The binder covers a mostly helical face of the bacterial CRISPR protein Csm2, where hydrophobic side chains lie among lysines and other charged residues. It is a 93-residue minibinder with four helices.

Target sequence: MPEYRQHHRHQQGQQQTQQSPVAEMKEKIKRYQQLKAMPAEEIVSIADRIGAHLKNIGLKTTQIRKFLDGIRKIDTQFNRGKSFNKDTVILLKPKLAYAAGRQERTVKPLMEVLDPAIDAAKDSYESFKKLLALIEGIVAYHKYYGGGD

Starting binder sequence: SEKDELRDAVVEIFDRMMEEADNAPDSESKAEVAERYLEIVRELRDELSAAGDEEFPNIEIMLELMIVLFRAIINPNEELEGEFEEILERLLQ

A model of the two together, with the target as the first chain:
């Protein structure tokens, strides 16, 4: 019995800053080099947690939908016979960072989740589809929790 | 490939700048971070343009977007949205 306890690490009772839902979900996403490896259940779980958080901090539906519409436009171009282009996915990063700099309370938390997701999405269409599914889920849960239209 | 390596380097510069700026303790320090990286990115953009290599048009667009983004961090009240959108429109050509 004594040897068992010496290696047990509890984060309970540590007075470090509790990770926000954003930081926690960011770390989950960073575990994946490619999003195609992320199970659908995990995408839904992350979208649920982030959607609720984004509603609570006041992110507007129009801000999320505008970004989602841009990603859907990229997806439509690929489905119309264009080769998957990782550059168009990578260019989402400065686009998102610019928006985040103008809306640091609301869009910056969204950027912090999406940055590692974009990094994991750029190398294949299959991973890009997972990025799209994640953002669609975030929008759906944001609305489910009462986020503003 | 050489194109992939250059792209990865540019993305790493972007990621490092954003991380250092996020870790900066105040807006003045954040602006100083952005100024340092702006100088690096401008030099890289100029070198790529001088080489006359049309094989990397999306990388040049990335560098130009980064320049505008870094200027926006340095001068938060500067209205750069029009310039940013104009550069993005060239991607869609």
């Amino acid at each position: 019995m004594p040897e068992y306890r010496q290696h047990h690490r509890h984060q309970q009772g540590q007075q470090q800053t509790q990770q926000s839902p954003v930081a926690e979900m960011k770390e989950k996403i960073k575990r994946y080099q490619q999003l195609k490896a992320m199970p659908a259940e995990e995408i839904v779980s992350i979208a649920d947690r982030i959607g609720a958080h984004l509603k609570n901090i006041g992110l507007k539906t129009t801000q999320i939908r505008k970004f989602l519409d841009g990603i859907r436009k990229i997806d439509t171009q690929f489905n119309r016979g264009k080769s998957f282009n990782k550059d168009t996915v990578i260019l989402l990063k400065p686009k998102l960072a610019y928006a985040a700099g103008r809306q640091e309370r609301t869009v910056k938390p969204l950027m912090e989740v999406l940055d590692p997701a974009i990094d994991a999405a750029k190398d294949s269409y299959e991973s890009f589809k997972k990025l799209l599914a994640l953002i669609e889920g975030i929008v759906a849960y944001h609305k489910y929790y009462g986020g503003g239209d | 490939s050489e194109k992939d390596e250059l792209r990865d380097a540019v993305v790493e510069i972007f990621d490092r700048m954003m991380e250092e700026a996020d870790n900066a303790p105040d807006s003045e320090s954040k602006a100083e971070v952005a100024e340092r990286y702006l100088e690096i990115v401008r030099e890289l953009r100029d070198e790529l343009s001088a080489a006359g290599d049309e094989e990397f048009p999306n990388i040049e667009i990335m560098l130009e977007l980064m320049i505008v983004l870094f200027r926006a961090i340095i001068n938060p009240n500067e209205e750069l949205e029009g310039e940013f959108e104009e550069i993005l429109e060239r991607l869609l050509q």

All structures and binding outcomes here are computed, and none has been checked by experiment. Each variant makes one substitution in the binder and is compared with the best design so far.

## Variant 1: position 14

We begin with phenylalanine 14 to leucine, in helix 1, where the ring lies against the target's Lys93, Pro94 and Ala97. With leucine in place, predicted binding is weaker than for the starting design, so Phe14 stays. The variant cannot be placed on the target with confidence, and it is only a guess that leucine covers this patch less well.

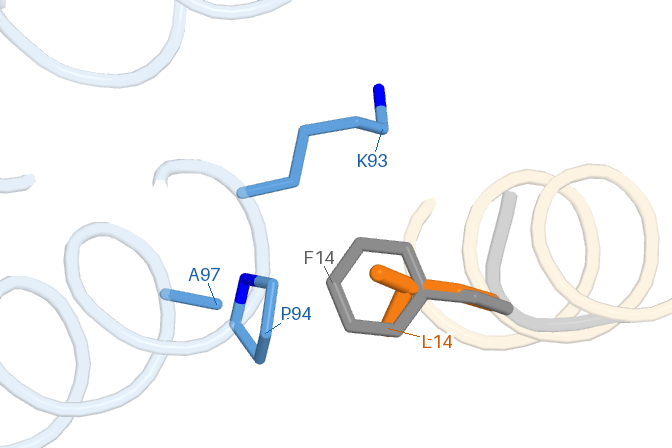
Phenylalanine 14 to leucine, with the old side chain in gray, the new one in orange and target Lys93, Pro94 and Ala97 in blue. In every panel, a dashed line is a polar contact in that particular model; a bond that most other predictions lack is treated as absent in the text.

## Variant 2: position 91

Leucine 91 to serine changes a helix 4 residue that rests on a target leucine, coincidentally also Leu91. Predicted binding goes up sharply, and Ser91 is carried forward. The serine only grazes that leucine, while binder Ile61 now packs against it and binder Pro76 loses a backbone hydrogen bond to target Arg102. Removing bulk here may let helix 3 settle closer to the target.

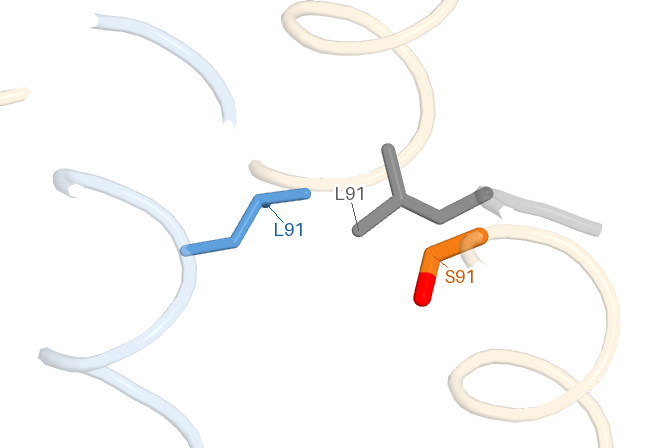
Leucine 91 to serine in the binder, beside the target's Leu91.

## Variant 3: position 72

In helix 3, alanine 72 to asparagine replaces a methyl group that touches target Tyr98. The variant is predicted to bind about as strongly as the best design so far, and is set aside. Asparagine meets the same tyrosine, which suggests there is room for a larger side chain but little to gain from an amide.

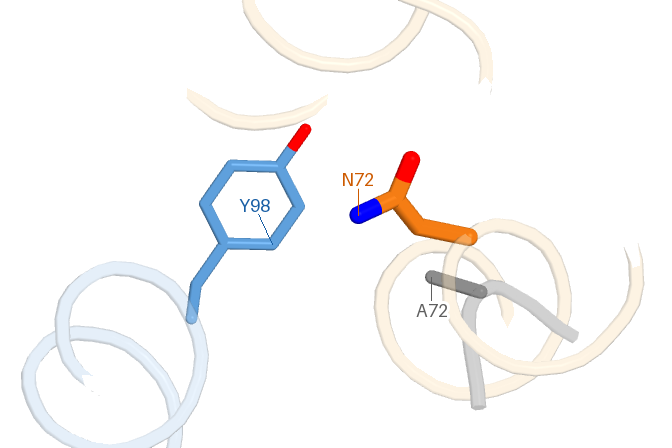
Alanine 72 to asparagine, next to target Tyr98.

## Variant 4: position 15

Aspartate 15 to alanine removes a helix 1 carboxylate that pairs with target Lys93 but also lies near the target's Asp115 and Asp119. The computed affinity comes out far lower, and Asp15 is retained. Alanine makes no lasting contact, and binder Phe14 loses touch with target Ala97. The salt bridge seems to be worth more than any repulsion from the nearby acids costs.

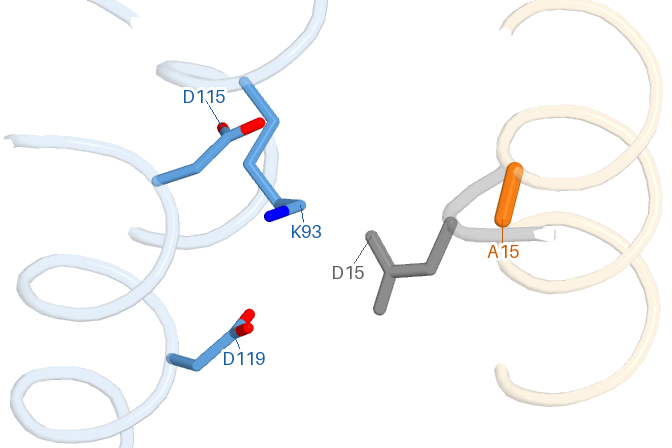
Aspartate 15 to alanine, with target Lys93, Asp115 and Asp119.

## Variant 5: position 62

Methionine 62 to asparagine alters a helix 3 side chain that spans the target's Ile90, Leu91 and Pro94. Should the binder carry this substitution, its affinity is expected to fall steeply, so the methionine stays. Of those partners, asparagine reaches only Leu91. A short polar amide probably covers this hydrophobic patch poorly and is costly to bury there.

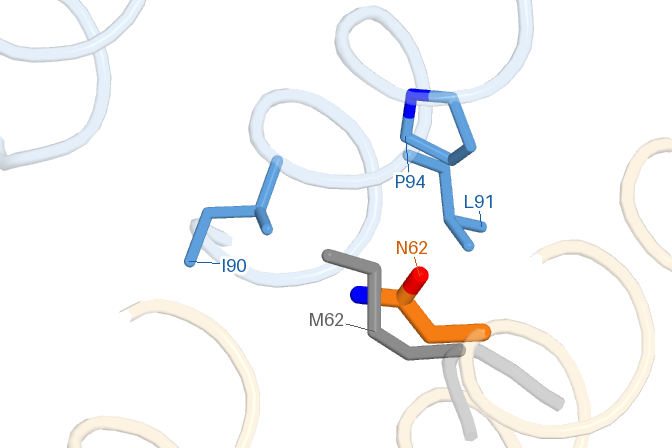
Methionine 62 to asparagine, facing target Ile90, Leu91 and Pro94.

## Variant 6: position 7

Next is arginine 7 to histidine, in helix 1. The arginine forms a salt bridge with target Asp87 and lies along target Ile90 and the like-charged Lys86. With histidine there, modelled binding is weaker, and Arg7 remains. The ring touches the same residues and hydrogen bonds to Asp87, while binder Asp4 gains a salt bridge to target Lys86. Losing the arginine's charge or its flexible reach could be responsible, but this variant cannot separate the two.

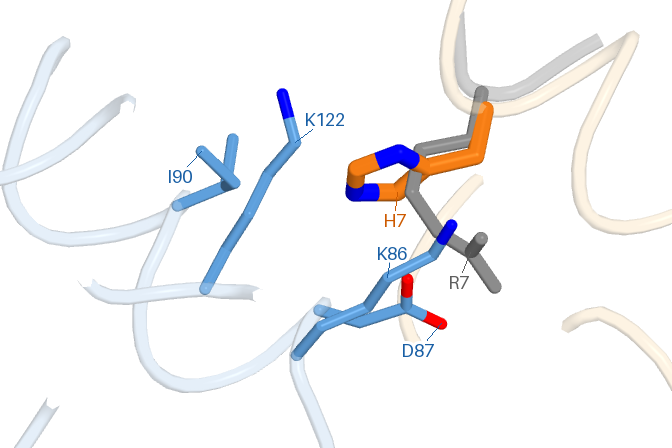
Arginine 7 to histidine, among target Lys86, Asp87, Ile90 and Lys122.

## Variant 7: position 11

One helical turn along, valine 11 to alanine trims a side chain that sits on target Ile90. Predicted binding goes down a long way, and the valine is kept. Alanine has no steady partner, binder Phe14 parts from target Ala97, and binder Ile61 parts from target Leu91. The valine's small hydrophobic contact apparently helps seat its neighbours too.

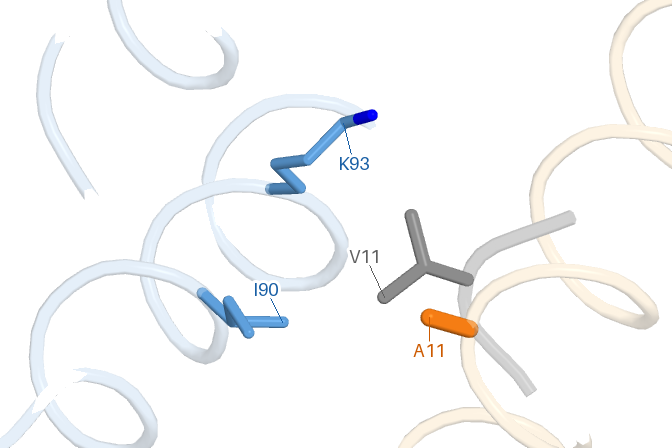
Valine 11 to alanine, near target Ile90 and Lys93.

## Variant 8: position 7

Arginine 7 to glutamine returns to the residue that pairs with target Asp87 and leans on target Lys86 and Ile90. In the prediction, this variant binds about as well as the best design so far, which keeps its arginine. Glutamine preserves the packing and hydrogen bonds to Asp87. The charge therefore looks dispensable, and histidine's difficulty more likely lies in its shorter, stiffer shape.

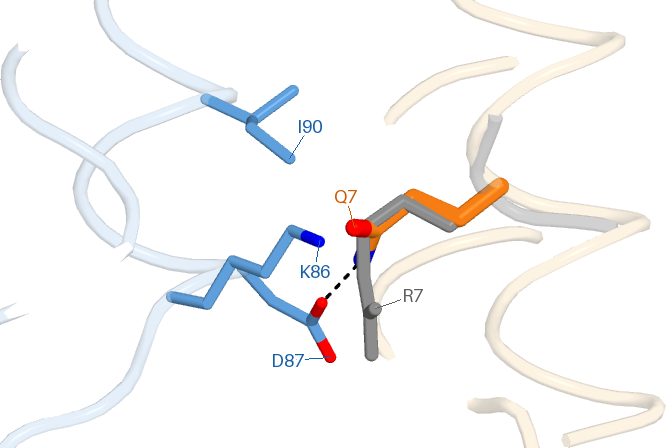
Arginine 7 to glutamine, with target Lys86, Asp87 and Ile90.

## Variant 9: position 22

Late in helix 1, aspartate 22 to glycine deletes a side chain that bridges to target Lys108 and sits close to target Glu112. The computed affinity is essentially flat, and the substitution is not adopted. Glycine scarcely reaches the lysine. Perhaps the lost attraction and the relieved repulsion roughly cancel.

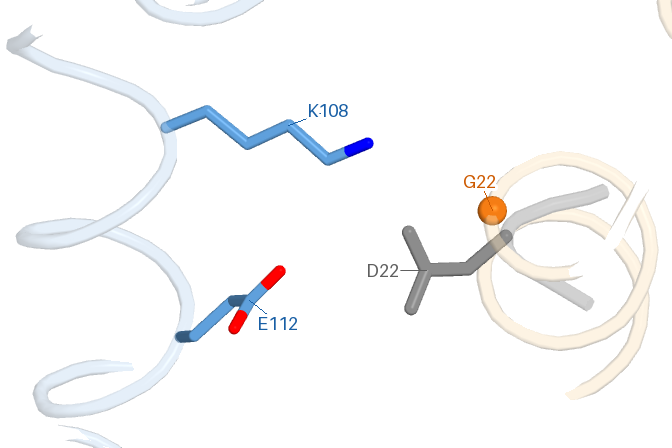
Aspartate 22 to glycine, beside target Lys108 and Glu112.

## Variant 10: position 91

Serine 91 to methionine puts a long side chain where the binder only brushes target Leu91. If the binder takes the methionine, its predicted affinity falls, so Ser91 stays. Methionine packs against the target leucine, as the original binder leucine does. Both large hydrophobic residues fare worse than serine, suggesting that bulk here interferes with the fit elsewhere.

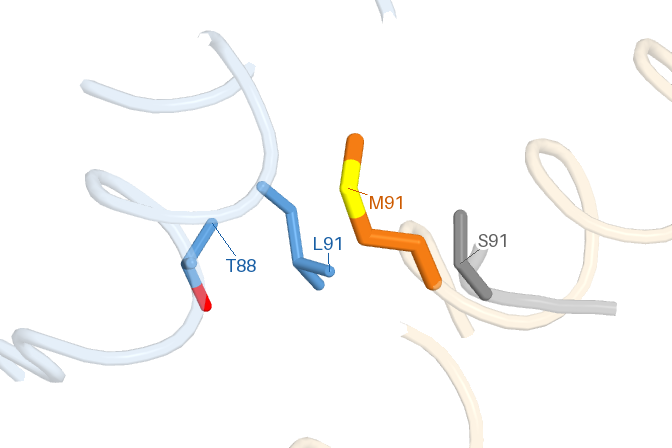
Serine 91 to methionine, opposite target Thr88 and Leu91.

## Variant 11: position 58

Asparagine 58 to proline affects a residue early in helix 3 that rests against target Asp87. With proline in place, predicted binding is about the same, and Asn58 remains. Proline keeps that contact; elsewhere, binder Val11 picks up target Lys93 and binder Glu81 loses its salt bridge to target Arg102. Proline is often accepted near the start of a helix, which may explain the tolerance.

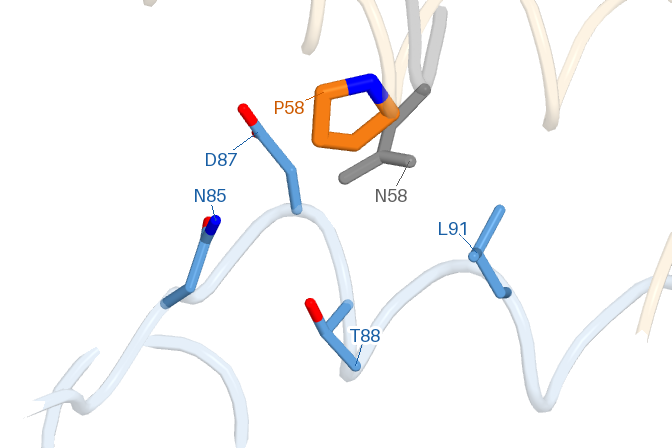
Asparagine 58 to proline, with target Asn85, Asp87, Thr88 and Leu91.

## Variant 12: position 72

Alanine 72 to methionine revisits the small residue touching target Tyr98. Modelled binding goes up, and Met72 joins the best design so far. Methionine lies against the tyrosine, and binder Glu85 now touches and hydrogen bonds to it, although binder Glu81 loses its backbone hydrogen bond there. Since asparagine makes little difference, a long nonpolar side chain probably suits the aromatic ring better, though the surrounding rearrangement may contribute.

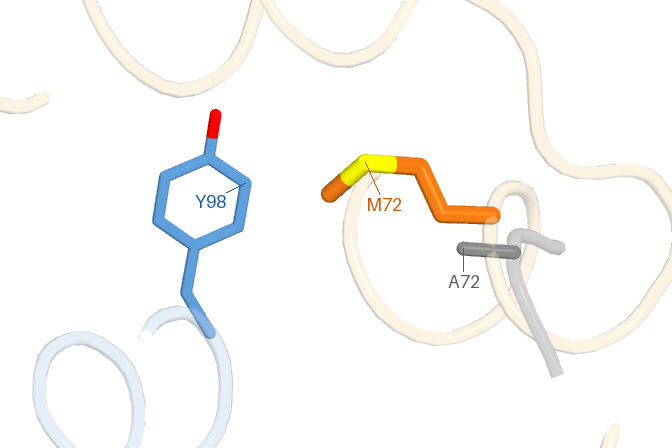
Alanine 72 to methionine, next to target Tyr98.

## Variant 13: position 88

In helix 4, leucine 88 to phenylalanine enlarges a side chain that contacts target Lys95. This variant is predicted to bind more strongly than the best design so far, and replaces it. The ring keeps Lys95 and extends to the target's Gly70, Ile74 and Leu91. It seems to fill a hollow between target helices, outweighing the contacts that binder Glu85 loses with target Lys66 and Tyr98.

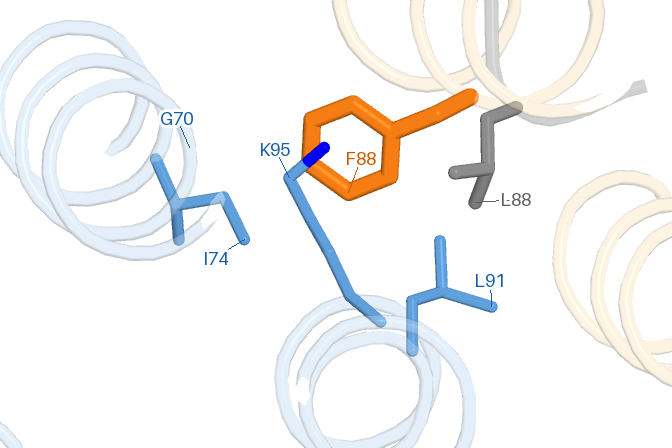
Leucine 88 to phenylalanine, among target Gly70, Ile74, Leu91 and Lys95.

## Variant 14: position 30

Lysine 30 to glutamate reverses the charge of a helix 2 residue paired with target Glu104. The affinity prediction shows a large drop, and Lys30 is retained. Glutamate finds no stable partner, and packing is lost between binder Met18 and target Met111 and between binder Met72 and target Gly101. Turning an attraction into a repulsion plausibly loosens this whole side of the interface.

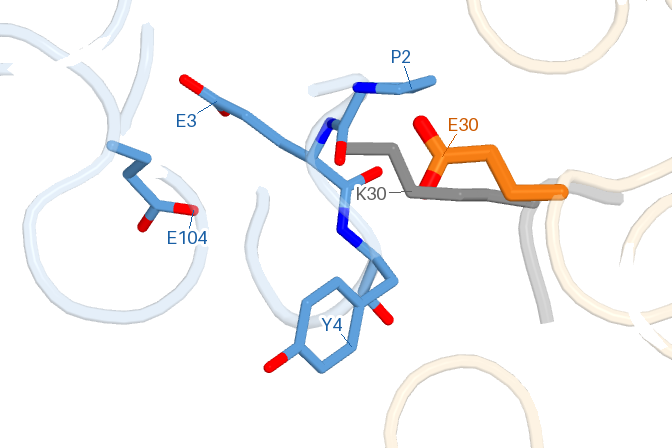
Lysine 30 to glutamate, with target Pro2, Glu3, Tyr4 and Glu104.

## Variant 15: position 69

Leucine 69 to methionine changes a helix 3 residue nestled against the target's Pro94, Ala97 and Tyr98. Should the binder carry methionine here, its affinity is expected to fall a great deal, so Leu69 stays. Methionine holds only Ala97, and binder Leu65 comes away from target Leu91. Both side chains are hydrophobic, so the branched shape of leucine is probably what matters.

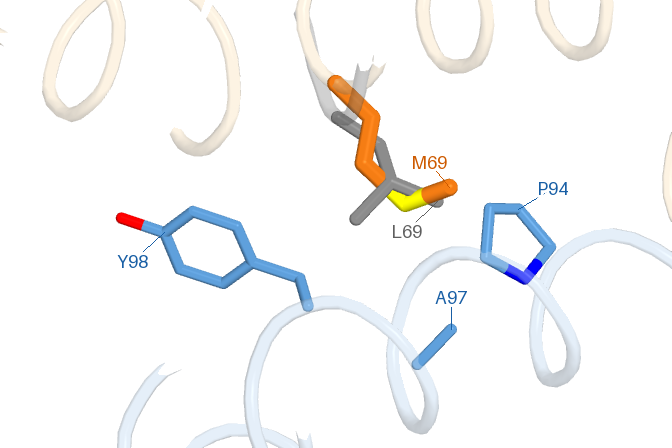
Leucine 69 to methionine, facing target Pro94, Ala97 and Tyr98.

## Variant 16: position 81

Glutamate 81 to valine replaces a helix 4 residue that forms salt bridges with target Lys66 and Arg102, and meets target Tyr98 through packing and a backbone hydrogen bond. With valine in place, computed binding is weaker, and Glu81 is kept. Valine merely leans on Arg102, and binder Lys30 loses its pairing with target Glu104. This basic patch appears to prefer a carboxylate.

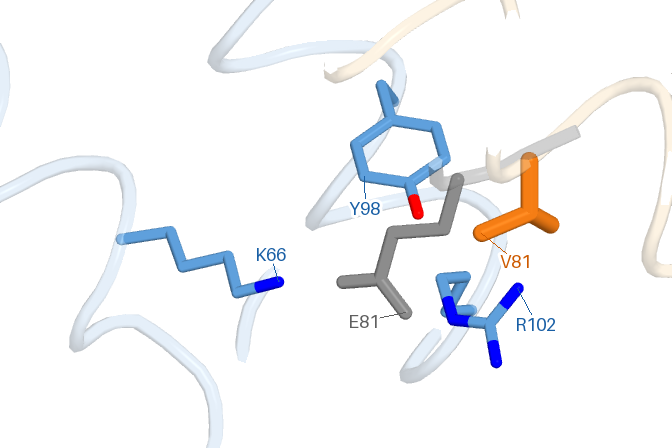
Glutamate 81 to valine, near target Lys66, Tyr98 and Arg102.

## Variant 17: position 92

Leucine 92 to tryptophan sits at the end of helix 4, where the leucine touches target Lys73, Ile74 and Gln77 and makes a backbone hydrogen bond to that glutamine. Predicted binding goes down, so the leucine remains. Tryptophan keeps Ile74 but shifts to the target's Gly70, Leu92 and Lys95, while binder Lys30 and Asn58 lose polar contacts. Accommodating the large ring may pull the binder out of position.

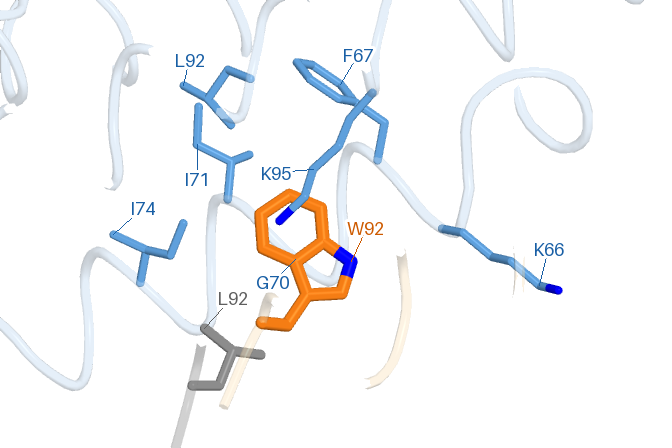
Leucine 92 to tryptophan, with target Lys66, Phe67, Gly70, Ile71, Ile74, Leu92 and Lys95.

## The resulting design

The best design overall combines leucine 91 to serine, alanine 72 to methionine and leucine 88 to phenylalanine. It is predicted to bind far better than the starting design, and its interface is modelled with confidence.

Final binder sequence: SEKDELRDAVVEIFDRMMEEADNAPDSESKAEVAERYLEIVRELRDELSAAGDEEFPNIEIMLELMIVLFRMIINPNEELEGEFEEIFERSLQ

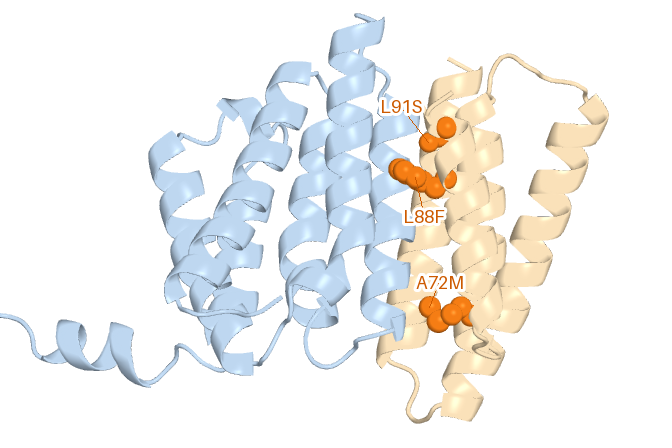
The final complex, with the target in pale blue, the binder in pale orange and the side chains that differ from the start as orange spheres.

## What Csm2 wants from a binder

The predictions favor closely fitted hydrophobic side chains over the target's Ile90, Leu91, Pro94, Ala97 and Tyr98. Binder Val11, Met62 and Leu69 carry this patch, probably with Phe14, whose leucine variant gives no reliable structure. The predicted fit improves with methionine at binder position 72, against target Tyr98, and phenylalanine at 88, reaching toward target Gly70 and Ile74. At binder position 91, a small serine is preferred.

Around that core, the predictions favor complementary charges on the binder: an acid at 15 for target Lys93, a base at 30 for target Glu104, and an acid at 81 for target Lys66 and Arg102. There is more freedom at binder positions 7, 22 and 58, which accept glutamine, glycine and proline respectively with little change.

The changes that the predictions count against are shortening the core side chains or making them polar, exchanging the branched leucine at 69 for methionine, and removing or reversing the favored charges. They also disfavor histidine at 7, large hydrophobic residues at 91 and tryptophan at 92, even though each of these makes contact with the target.